# Fitting a minibinder to the helices and strand of a DUF3368 protein

A lone tryptophan stands out in this binding site, on a helical stretch rich in leucine, valine and isoleucine. Nearby lie a short hydrophobic strand and a polar patch of serine, aspartate and asparagine. The target is a DUF3368 domain-containing protein from Cyanophyceae, possibly just one domain of it, and the design is an 82-residue minibinder.

Target sequence: MIVISDTSALANLAVVDHLWLLEVIYEKLIIPESVAREITMATNPQISAIVQLDWIQTRCLSTNGYHLARQLQR

Starting binder: SDHVFFANGGNGFFDQPARDRGEEALRRPFRQSRSISEARTIINDLRRLLNDPNSLFAPDDEPSRMLFRFRIRLLERVIASQ

Predicted starting complex, target first:
């Protein structure tokens, strides 16, 4: 299960129509509710439509899962 | 850092087998329905975004840029395996 916590990575791929790469690599993505809200508020429809993709799920992530994922960048 | 990015439960945590699984997952569409020429186009688009001052990357968004470079490297390995 894959969590993306940064809107810019999704937005950049969406505007060049290469978002499908994430589906192929990871099969399913989880984004936090805060990221989904930020994406939905975008004026660019290529970006705001990201939350409608059936392979992207919005969830309220547990503190443990979120914390572990953040530690891997250190 | 507020700019922490995660794929497959965190990119920095995955060892070589996790990276090999990502590479293999990318090989399948380029053997079945997509061309190597398309893979090169995707690489060029990702490189343009990395170097474009008008891209959607936030200032100092190095973790997001590192993920783009990683994806480029995966696609390059897929091309080389053909």
């Amino acid at each position: 299960m894959i969590v993306i916590s940064d809107t810019s990575a999704l937005a950049n791929l969406a505007v060049v129509d290469h978002l499908w790469l994430l589906e192929v690599i990871y099969e399913k993505l989880i984004i936090p509710e805060s990221v989904a809200r930020e994406i939905t508020m975008a004026t660019n429809p290529q970006i705001s439509a990201i939350v409608q993709l059936d392979w992207i799920q919005t969830r309220c992530l547990s503190t443990n899962g979120y914390h572990l994922a953040r530690q891997l960048q250190r | 850092s507020d700019h922490v990015f995660f794929a497959n439960g965190g990119n920095g945590f995955f060892d070589q087998p996790a990276r090999d699984r990502g590479e293999e997952a990318l090989r399948r569409p380029f053997r079945q329905s997509r061309s190597i020429s398309e893979a090169r186009t995707i690489i060029n688009d990702l490189r343009r975004l990395l170097n474009d001052p008008n891209s959607l990357f936030a200032p100092d968004d190095e973790p997001s840029r590192m993920l783009f470079r990683f994806r480029i490297r995966l696609l390059e390995r897929v091309i080389a395996s053909q």

Every structure and every effect on binding described here comes from computation, with none measured in the lab. Each candidate is made from the best design so far, called the reference, and compared with it. Mutations are always in the binder, and target residues are labelled as such.

## The N-terminal loop and the first two helices

The first candidate carries N8K, which puts a positive charge in the binder's N-terminal loop. The starting design has no reliable placement on the target, so N8 has no contacts to report. For N8K, predicted binding is about steady. The placement remains uncertain, and the starting design stays the reference.

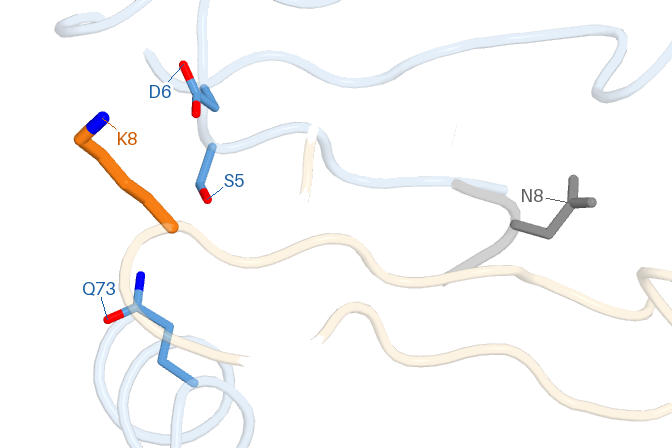
N8K near target S5, D6 and Q73, with the old binder laid onto the new pose, the old side chain in gray, the new one in orange and target residues in blue. Here and below, any dashes link polar atoms that lie close in one sampled model; only those that persist from model to model count as bonds in the text.

V4E swaps a small hydrophobic residue in the same loop, also without assignable partners, for an acidic one. The computed affinity roughly equals that of the reference. No trustworthy complex emerges, and V4 stays.

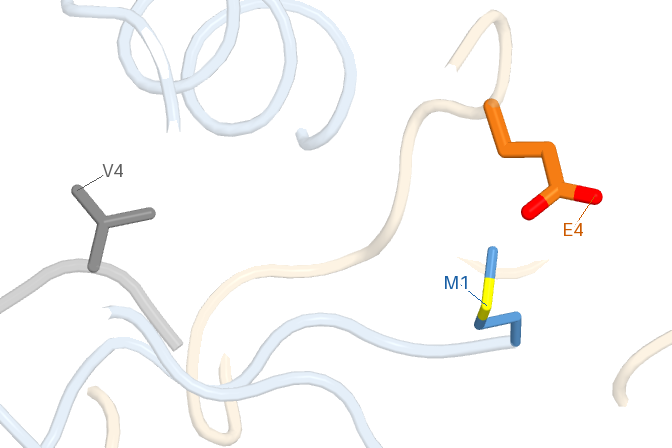
V4E near target M1, with the old binder laid onto the new pose.

F30N removes an aromatic ring from helix 1, while R34L removes a charge from the following loop. After these mutations, the binder is predicted to bind more loosely. Neither design docks convincingly, so contacts cannot explain the decline or say which change causes it. Both are dropped.

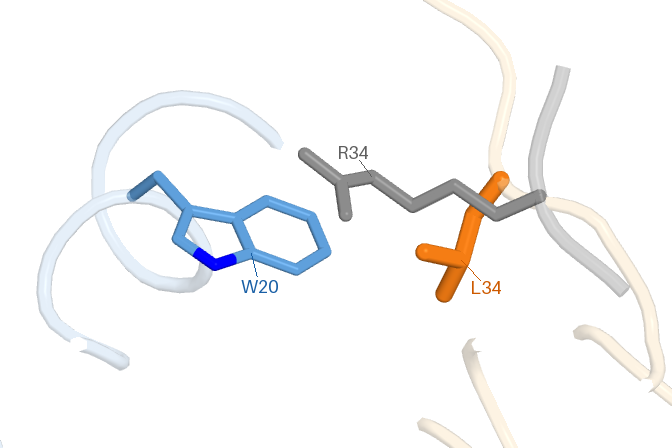
R34L beside target W20.

E38R reverses a charge in helix 2, where the glutamate's partners are likewise unknown. With it applied, modelled binding is reduced. Again there is no dependable structure to interpret, and E38 stays.

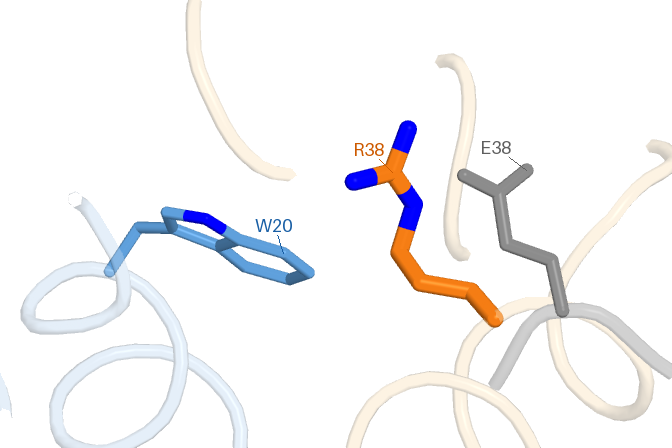
E38R near target W20, with the old binder laid onto the new pose.

## Helix 3 and the target's leucines

L67F replaces a helix 3 leucine, as yet without defined contacts, with a larger aromatic residue. This variant is predicted to bind more tightly than the reference. The binder now takes a well-defined position, with F67 against target L22. The ring plausibly fills hydrophobic space that leucine leaves open, and this candidate becomes the reference.

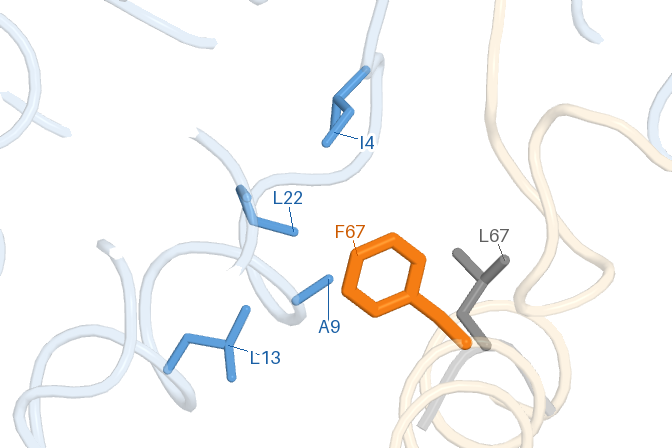
L67F among target I4, A9, L13 and L22.

## The loops along the target's strand and first helix

F5Y and L56P come together. In the reference, F5 rests against target I2 and shares a backbone hydrogen bond with target V3. L56 touches target A11 and N12, and its backbone bonds to that asparagine. For this pair, predicted binding is far lower, and the binder loses its defined position. Proline lacks an amide hydrogen and restricts the backbone, so it may disrupt its loop, though the tyrosine hydroxyl could also contribute. Neither mutation is kept.

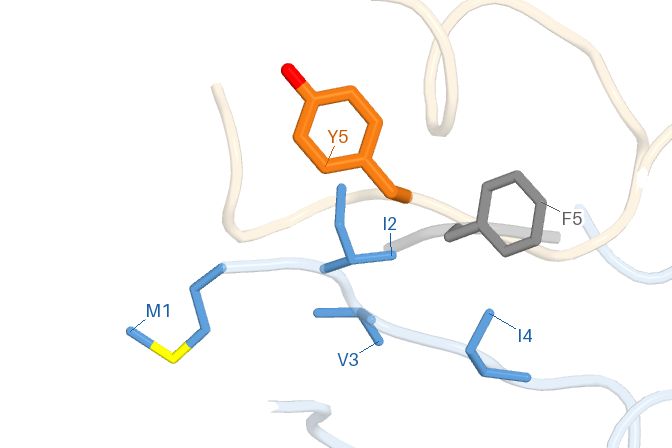
F5Y beside target M1, I2, V3 and I4.

F13A trims a loop phenylalanine that has no consistent target contact in this reference. The affinity computed for F13A about matches that of the reference. Alanine finds no partner either, and a backbone bond between binder H3 and target V3 disappears at no evident cost. The reference is unchanged.

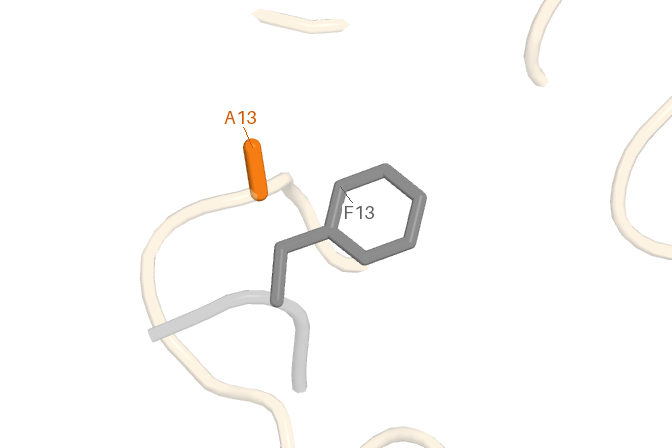
F13A, with no target residue close enough to be drawn.

A7H enlarges a loop alanine that touches target Q73. After A7H, the binder is expected to bind much as before. H7 makes a backbone hydrogen bond to target S5, but binder H3 loses its bond to target V3, and binder I42 its contact with target L21. The gains and losses may cancel, and A7 stays.

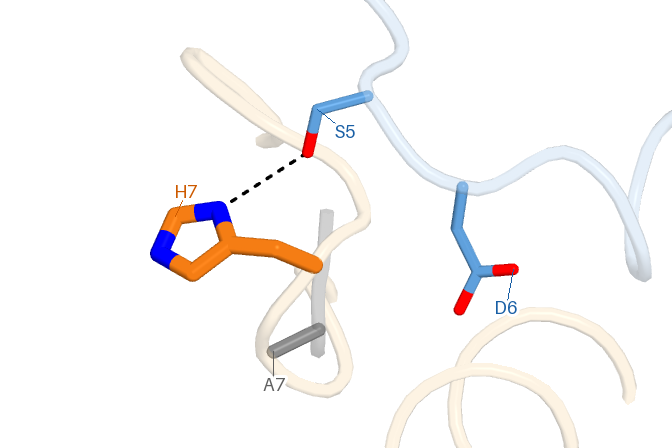
A7H near target S5 and D6, with the old binder laid onto the new pose.

## Helix 2 and the surface around target V16

The next candidate combines L49F with L56P. L49, in helix 2, lies against target N12 and V16, while L56 meets target A11 and N12. With both mutations applied, predicted binding is greatly reduced, and no clear docking remains. Both candidates containing P56 fare badly, which casts suspicion on the proline. It is not tested alone, however, and F49 might also crowd the interface. Both changes are discarded.

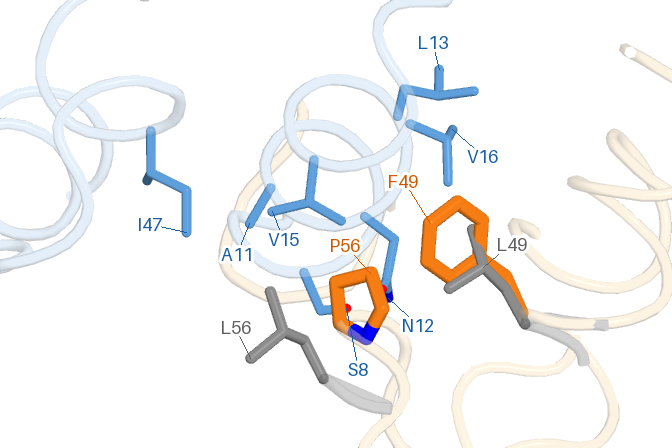
L56P and L49F laid onto the earlier design's pose, with target S8, A11, N12, L13, V15, V16 and I47.

D45P replaces a helix 2 aspartate that sits against target V16 and H18 and hydrogen-bonds to the histidine. This variant is modelled to bind far less tightly than the reference, and it cannot be placed reliably. Proline removes the carboxylate and tends to distort helices, and either effect could explain the loss. D45 stays.

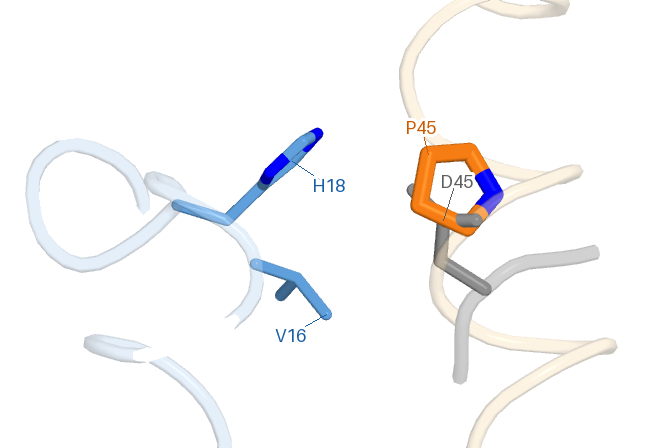
D45P beside target V16 and H18.

## Helix 3 and the loop leading into it

S64G removes a helix 3 side chain that hydrogen-bonds to target D6 and S8 and touches target A9. For S64G, computed binding is higher. G64 bonds to target D6 through its backbone, the binder shifts, and its F57 reaches target S8. Binder H3 loses its bond to target V3, and binder V4 leaves target A69. Glycine usually costs some helix stability, but here it may allow a closer fit that is worth more than the serine's bonds. S64G joins L67F in the reference.

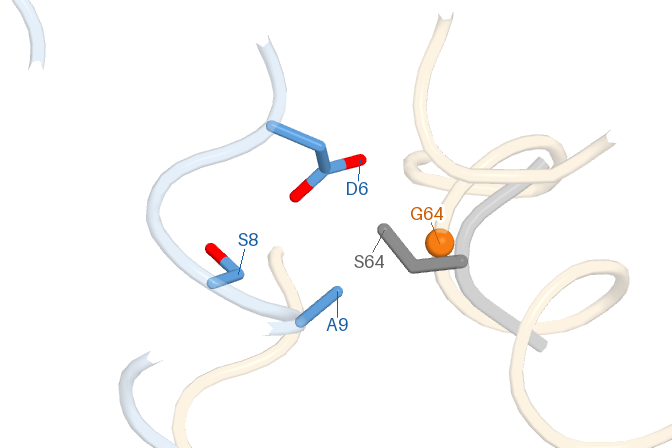
S64G beside target D6, S8 and A9.

F67V puts a short, branched side chain in place of the ring, which now touches target A9 and L22. The predicted affinity trails that of the reference by a wide margin, and the complex is no longer well defined. With phenylalanine ahead of both leucine and valine, this position appears to need the reach and surface of a large side chain. F67 is retained.

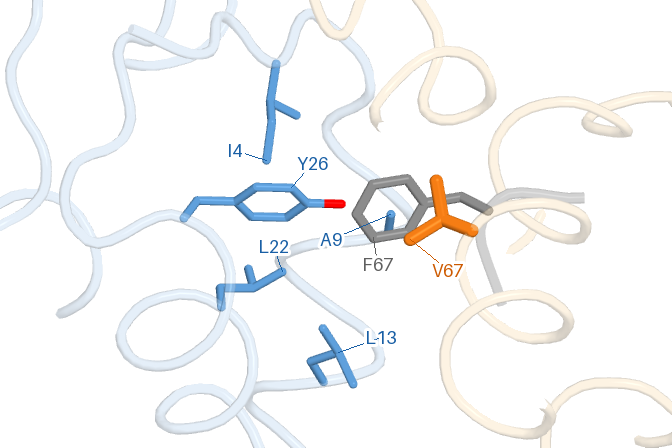
F67V among target I4, A9, L13, L22 and Y26.

P29A and L56F change two separate regions. P29, in helix 1, rests on target V24. L56 touches target A11 and N12, with backbone bonds to target S8 and N12. After these mutations, the binder is predicted to bind tighter.

F56 preserves the leucine's interactions and also spreads over target S8, V15 and I47, while A29 only grazes target V24. Elsewhere, binder D2 gains a salt bridge with target R59, binder H3 a backbone bond with target M1, and binder V4 a contact with target V3. Binder R71 stops packing against target Y26. The ring's wider coverage is an appealing explanation, but taking proline out of a helix may help too. Both mutations enter the reference.

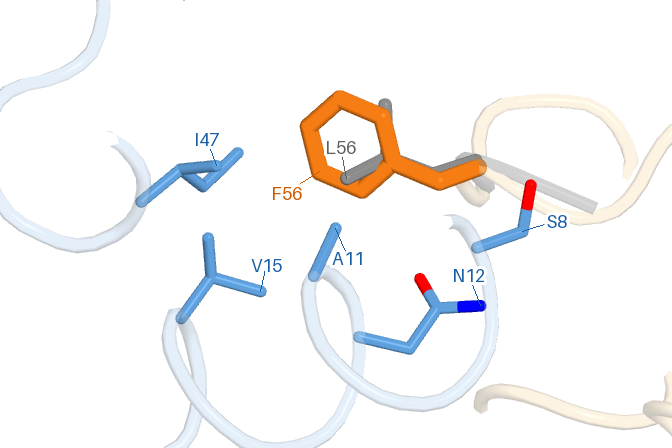
L56F among target S8, A11, N12, V15 and I47.

E62R reverses the charge of a helix 3 residue with no lasting target contact. With it applied, modelled binding is essentially maintained. Arginine does not engage the target either, which probably explains the indifference. The reference keeps E62.

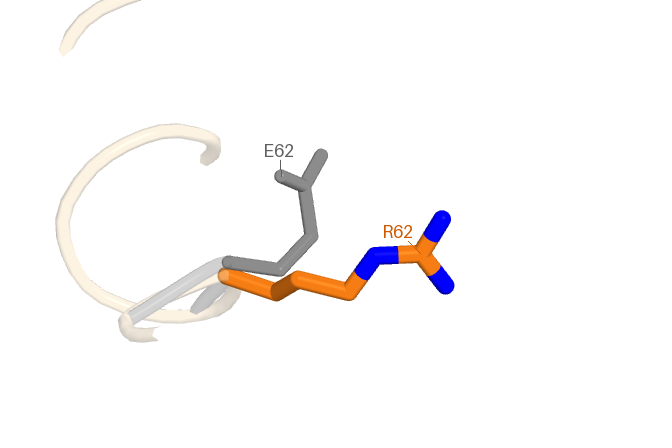
E62R, with no target residue within drawing range.

## The polar contacts at target H18 and D6

D45M offers a flexible hydrophobic side chain in place of the aspartate that touches target V16 and bonds to target H18. This variant is predicted to bind much less tightly than the reference, and its placement becomes uncertain. Methionine is comfortable in helices, so helix distortion is unlikely to explain both this result and D45P. The common thread seems to be loss of the short, acidic partner for target H18. D45 stays.

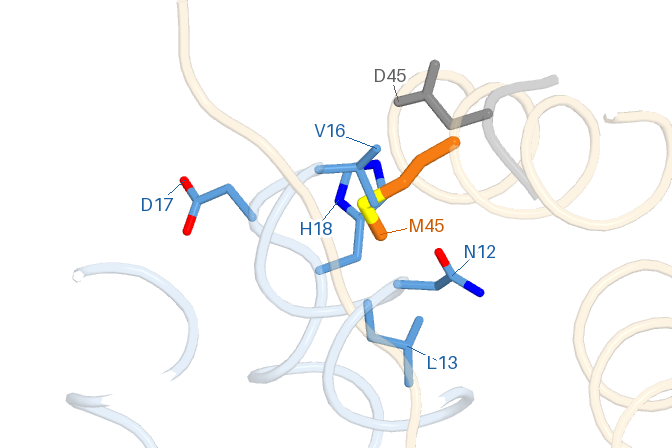
D45M laid onto the earlier design's pose, with target N12, L13, V16, D17 and H18.

G64S restores serine where the glycine backbone bonds to target D6. For G64S, predicted binding is lower. Serine again bonds to target D6 and S8, binder D61 gains a bond to target S8, and F67 reaches target A9. However, binder H3 and F5 lose their backbone bonds to target M1, and binder F6 leaves target A69. Glycine now wins in two backgrounds and is kept, suggesting that extra local hydrogen bonds can come at the expense of the overall fit.

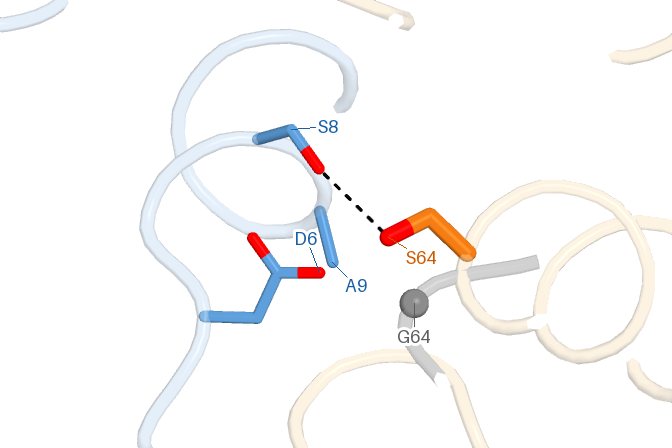
G64S beside target D6, S8 and A9.

## Across the hydrophobic face and the strand

S1T, A25G and F68M arrive together. S1 has no regular partner, A25 in helix 1 touches target V24, and F68 in helix 3 covers target A9, N12 and L13. The computed affinity falls far short of the reference's.

T1 remains free, G25 scarcely reaches target V24, and M68 retains only target L13. The binder shifts, so that its D61, F67 and R71 gain contacts with target S8, A9 and Y26 respectively, while its N-terminal loop loses the salt bridge to target R59 and the backbone bonds to target M1. Thinner packing at position 68 and a more flexible helix 1 are both plausible causes. None of these mutations is kept.

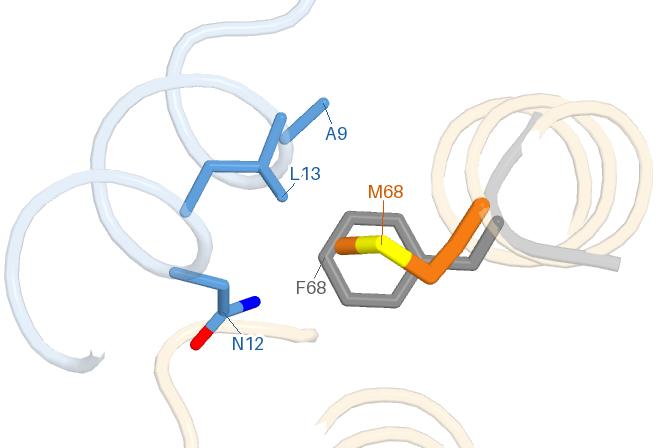
F68M beside target A9, N12 and L13.

Another candidate combines F6I, A7F and D45W. F6 touches target V3, L61, Y66 and A69, with a backbone bond to target Q73. A7 pairs its backbone with target V3, and D45 meets target V16 and H18. After these mutations, the binder is expected to bind far more loosely, and it has no settled position. The result fits the other replacements of D45, although the loop changes could do harm of their own. The reference stands.

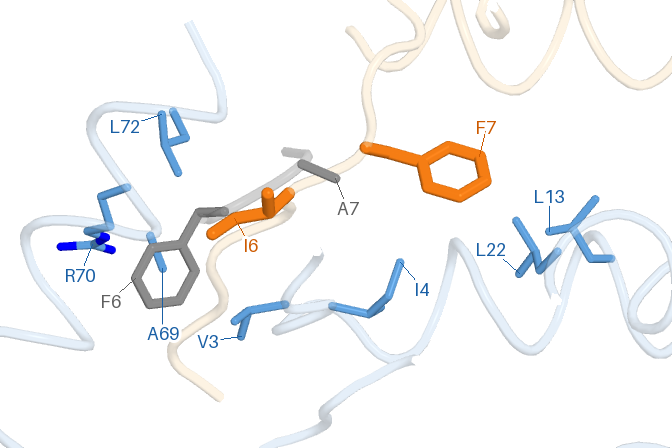
F6I and A7F with target V3, I4, L13, L22, A69, R70 and L72.

F13A and E62R return alongside R71L. In the current reference, F13 lies against target I25 and Y26, E62 has no stable partner, and R71 in helix 3 hydrogen-bonds to target Y26. With all three applied, predicted binding is enhanced.

L71 settles against target L13, A13 just brushes target I2 and Y26, and R62 stays unengaged. The binder shifts, bringing its F5, I42 and F67 against target I4, L21 and Y26 respectively. Its D2, H3 and V4 give up their contacts with target R59, M1 and V3. Leucine plausibly suits this oily surface better than arginine, and the other two mutations are each neutral in earlier candidates. Still, F13 has gained contacts since its own test, so R71L cannot take sole credit. All three are carried forward.

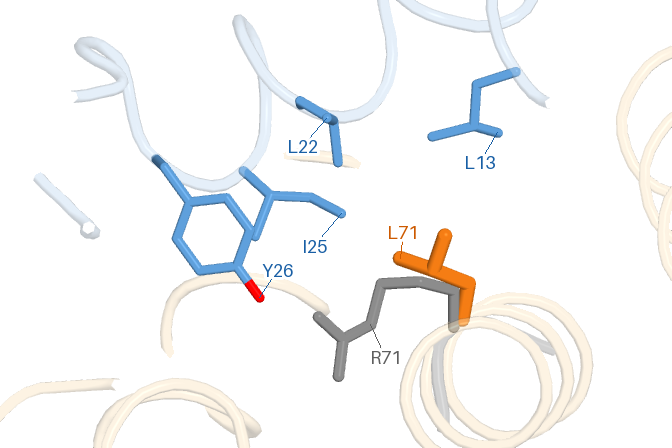
R71L among target L13, L22, I25 and Y26.

## The whole interface

The best design carries F13A, P29A, L56F, E62R, S64G, L67F and R71L. It is predicted to bind far better than the starting design, with a confidently modelled interface.

Final binder: SDHVFFANGGNGAFDQPARDRGEEALRRAFRQSRSISEARTIINDLRRLLNDPNSFFAPDDRPGRMFFRFLIRLLERVIASQ

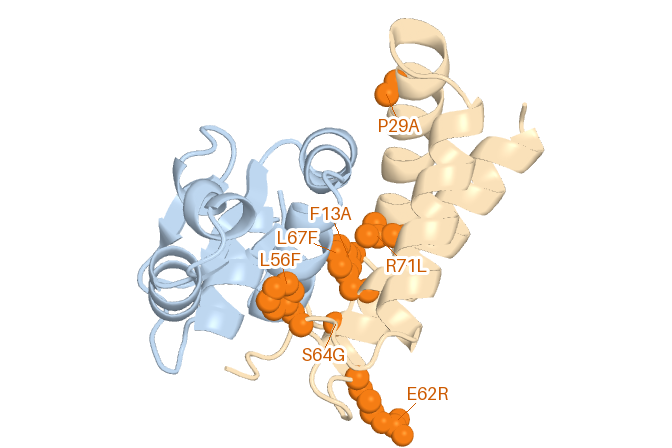
The whole final complex, with the target in pale blue, the binder in pale orange and side chains that differ from the start as orange spheres.

The predictions favor a hydrophobic face on binder helix 3. Phenylalanine at position 67 has the most direct support, and it finishes against target I4, L22 and Y26. Beside it, F68 covers target A9, N12 and L13, and L71 also meets target L13, though the evidence for these two comes from combined mutations. At position 64, glycine is preferred to serine, with its backbone bonding to target D6.

On helix 2, the predictions favor aspartate at position 45 as a partner for target H18. In the following loop, they favor a design with F56, whose backbone bonds to target S8 and N12 while the residue spreads across target A11, V15 and I47. Other contacts complete the modelled interface without being tested individually: binder F5 and F6 lie along the target's strand, binder A25, L26 and A29 meet target V24, and binder F30, R34 and I42 surround the tryptophan, target W20.

The predictions argue against shrinking F67 or replacing D45, and, less directly, against proline at position 56 or trimming A25 and F68 together. Charge at position 62 appears to matter little. Overall, they favor broad nonpolar side chains on this target's hydrophobic surface, a short acidic residue beside its histidine, and a bare backbone next to target D6.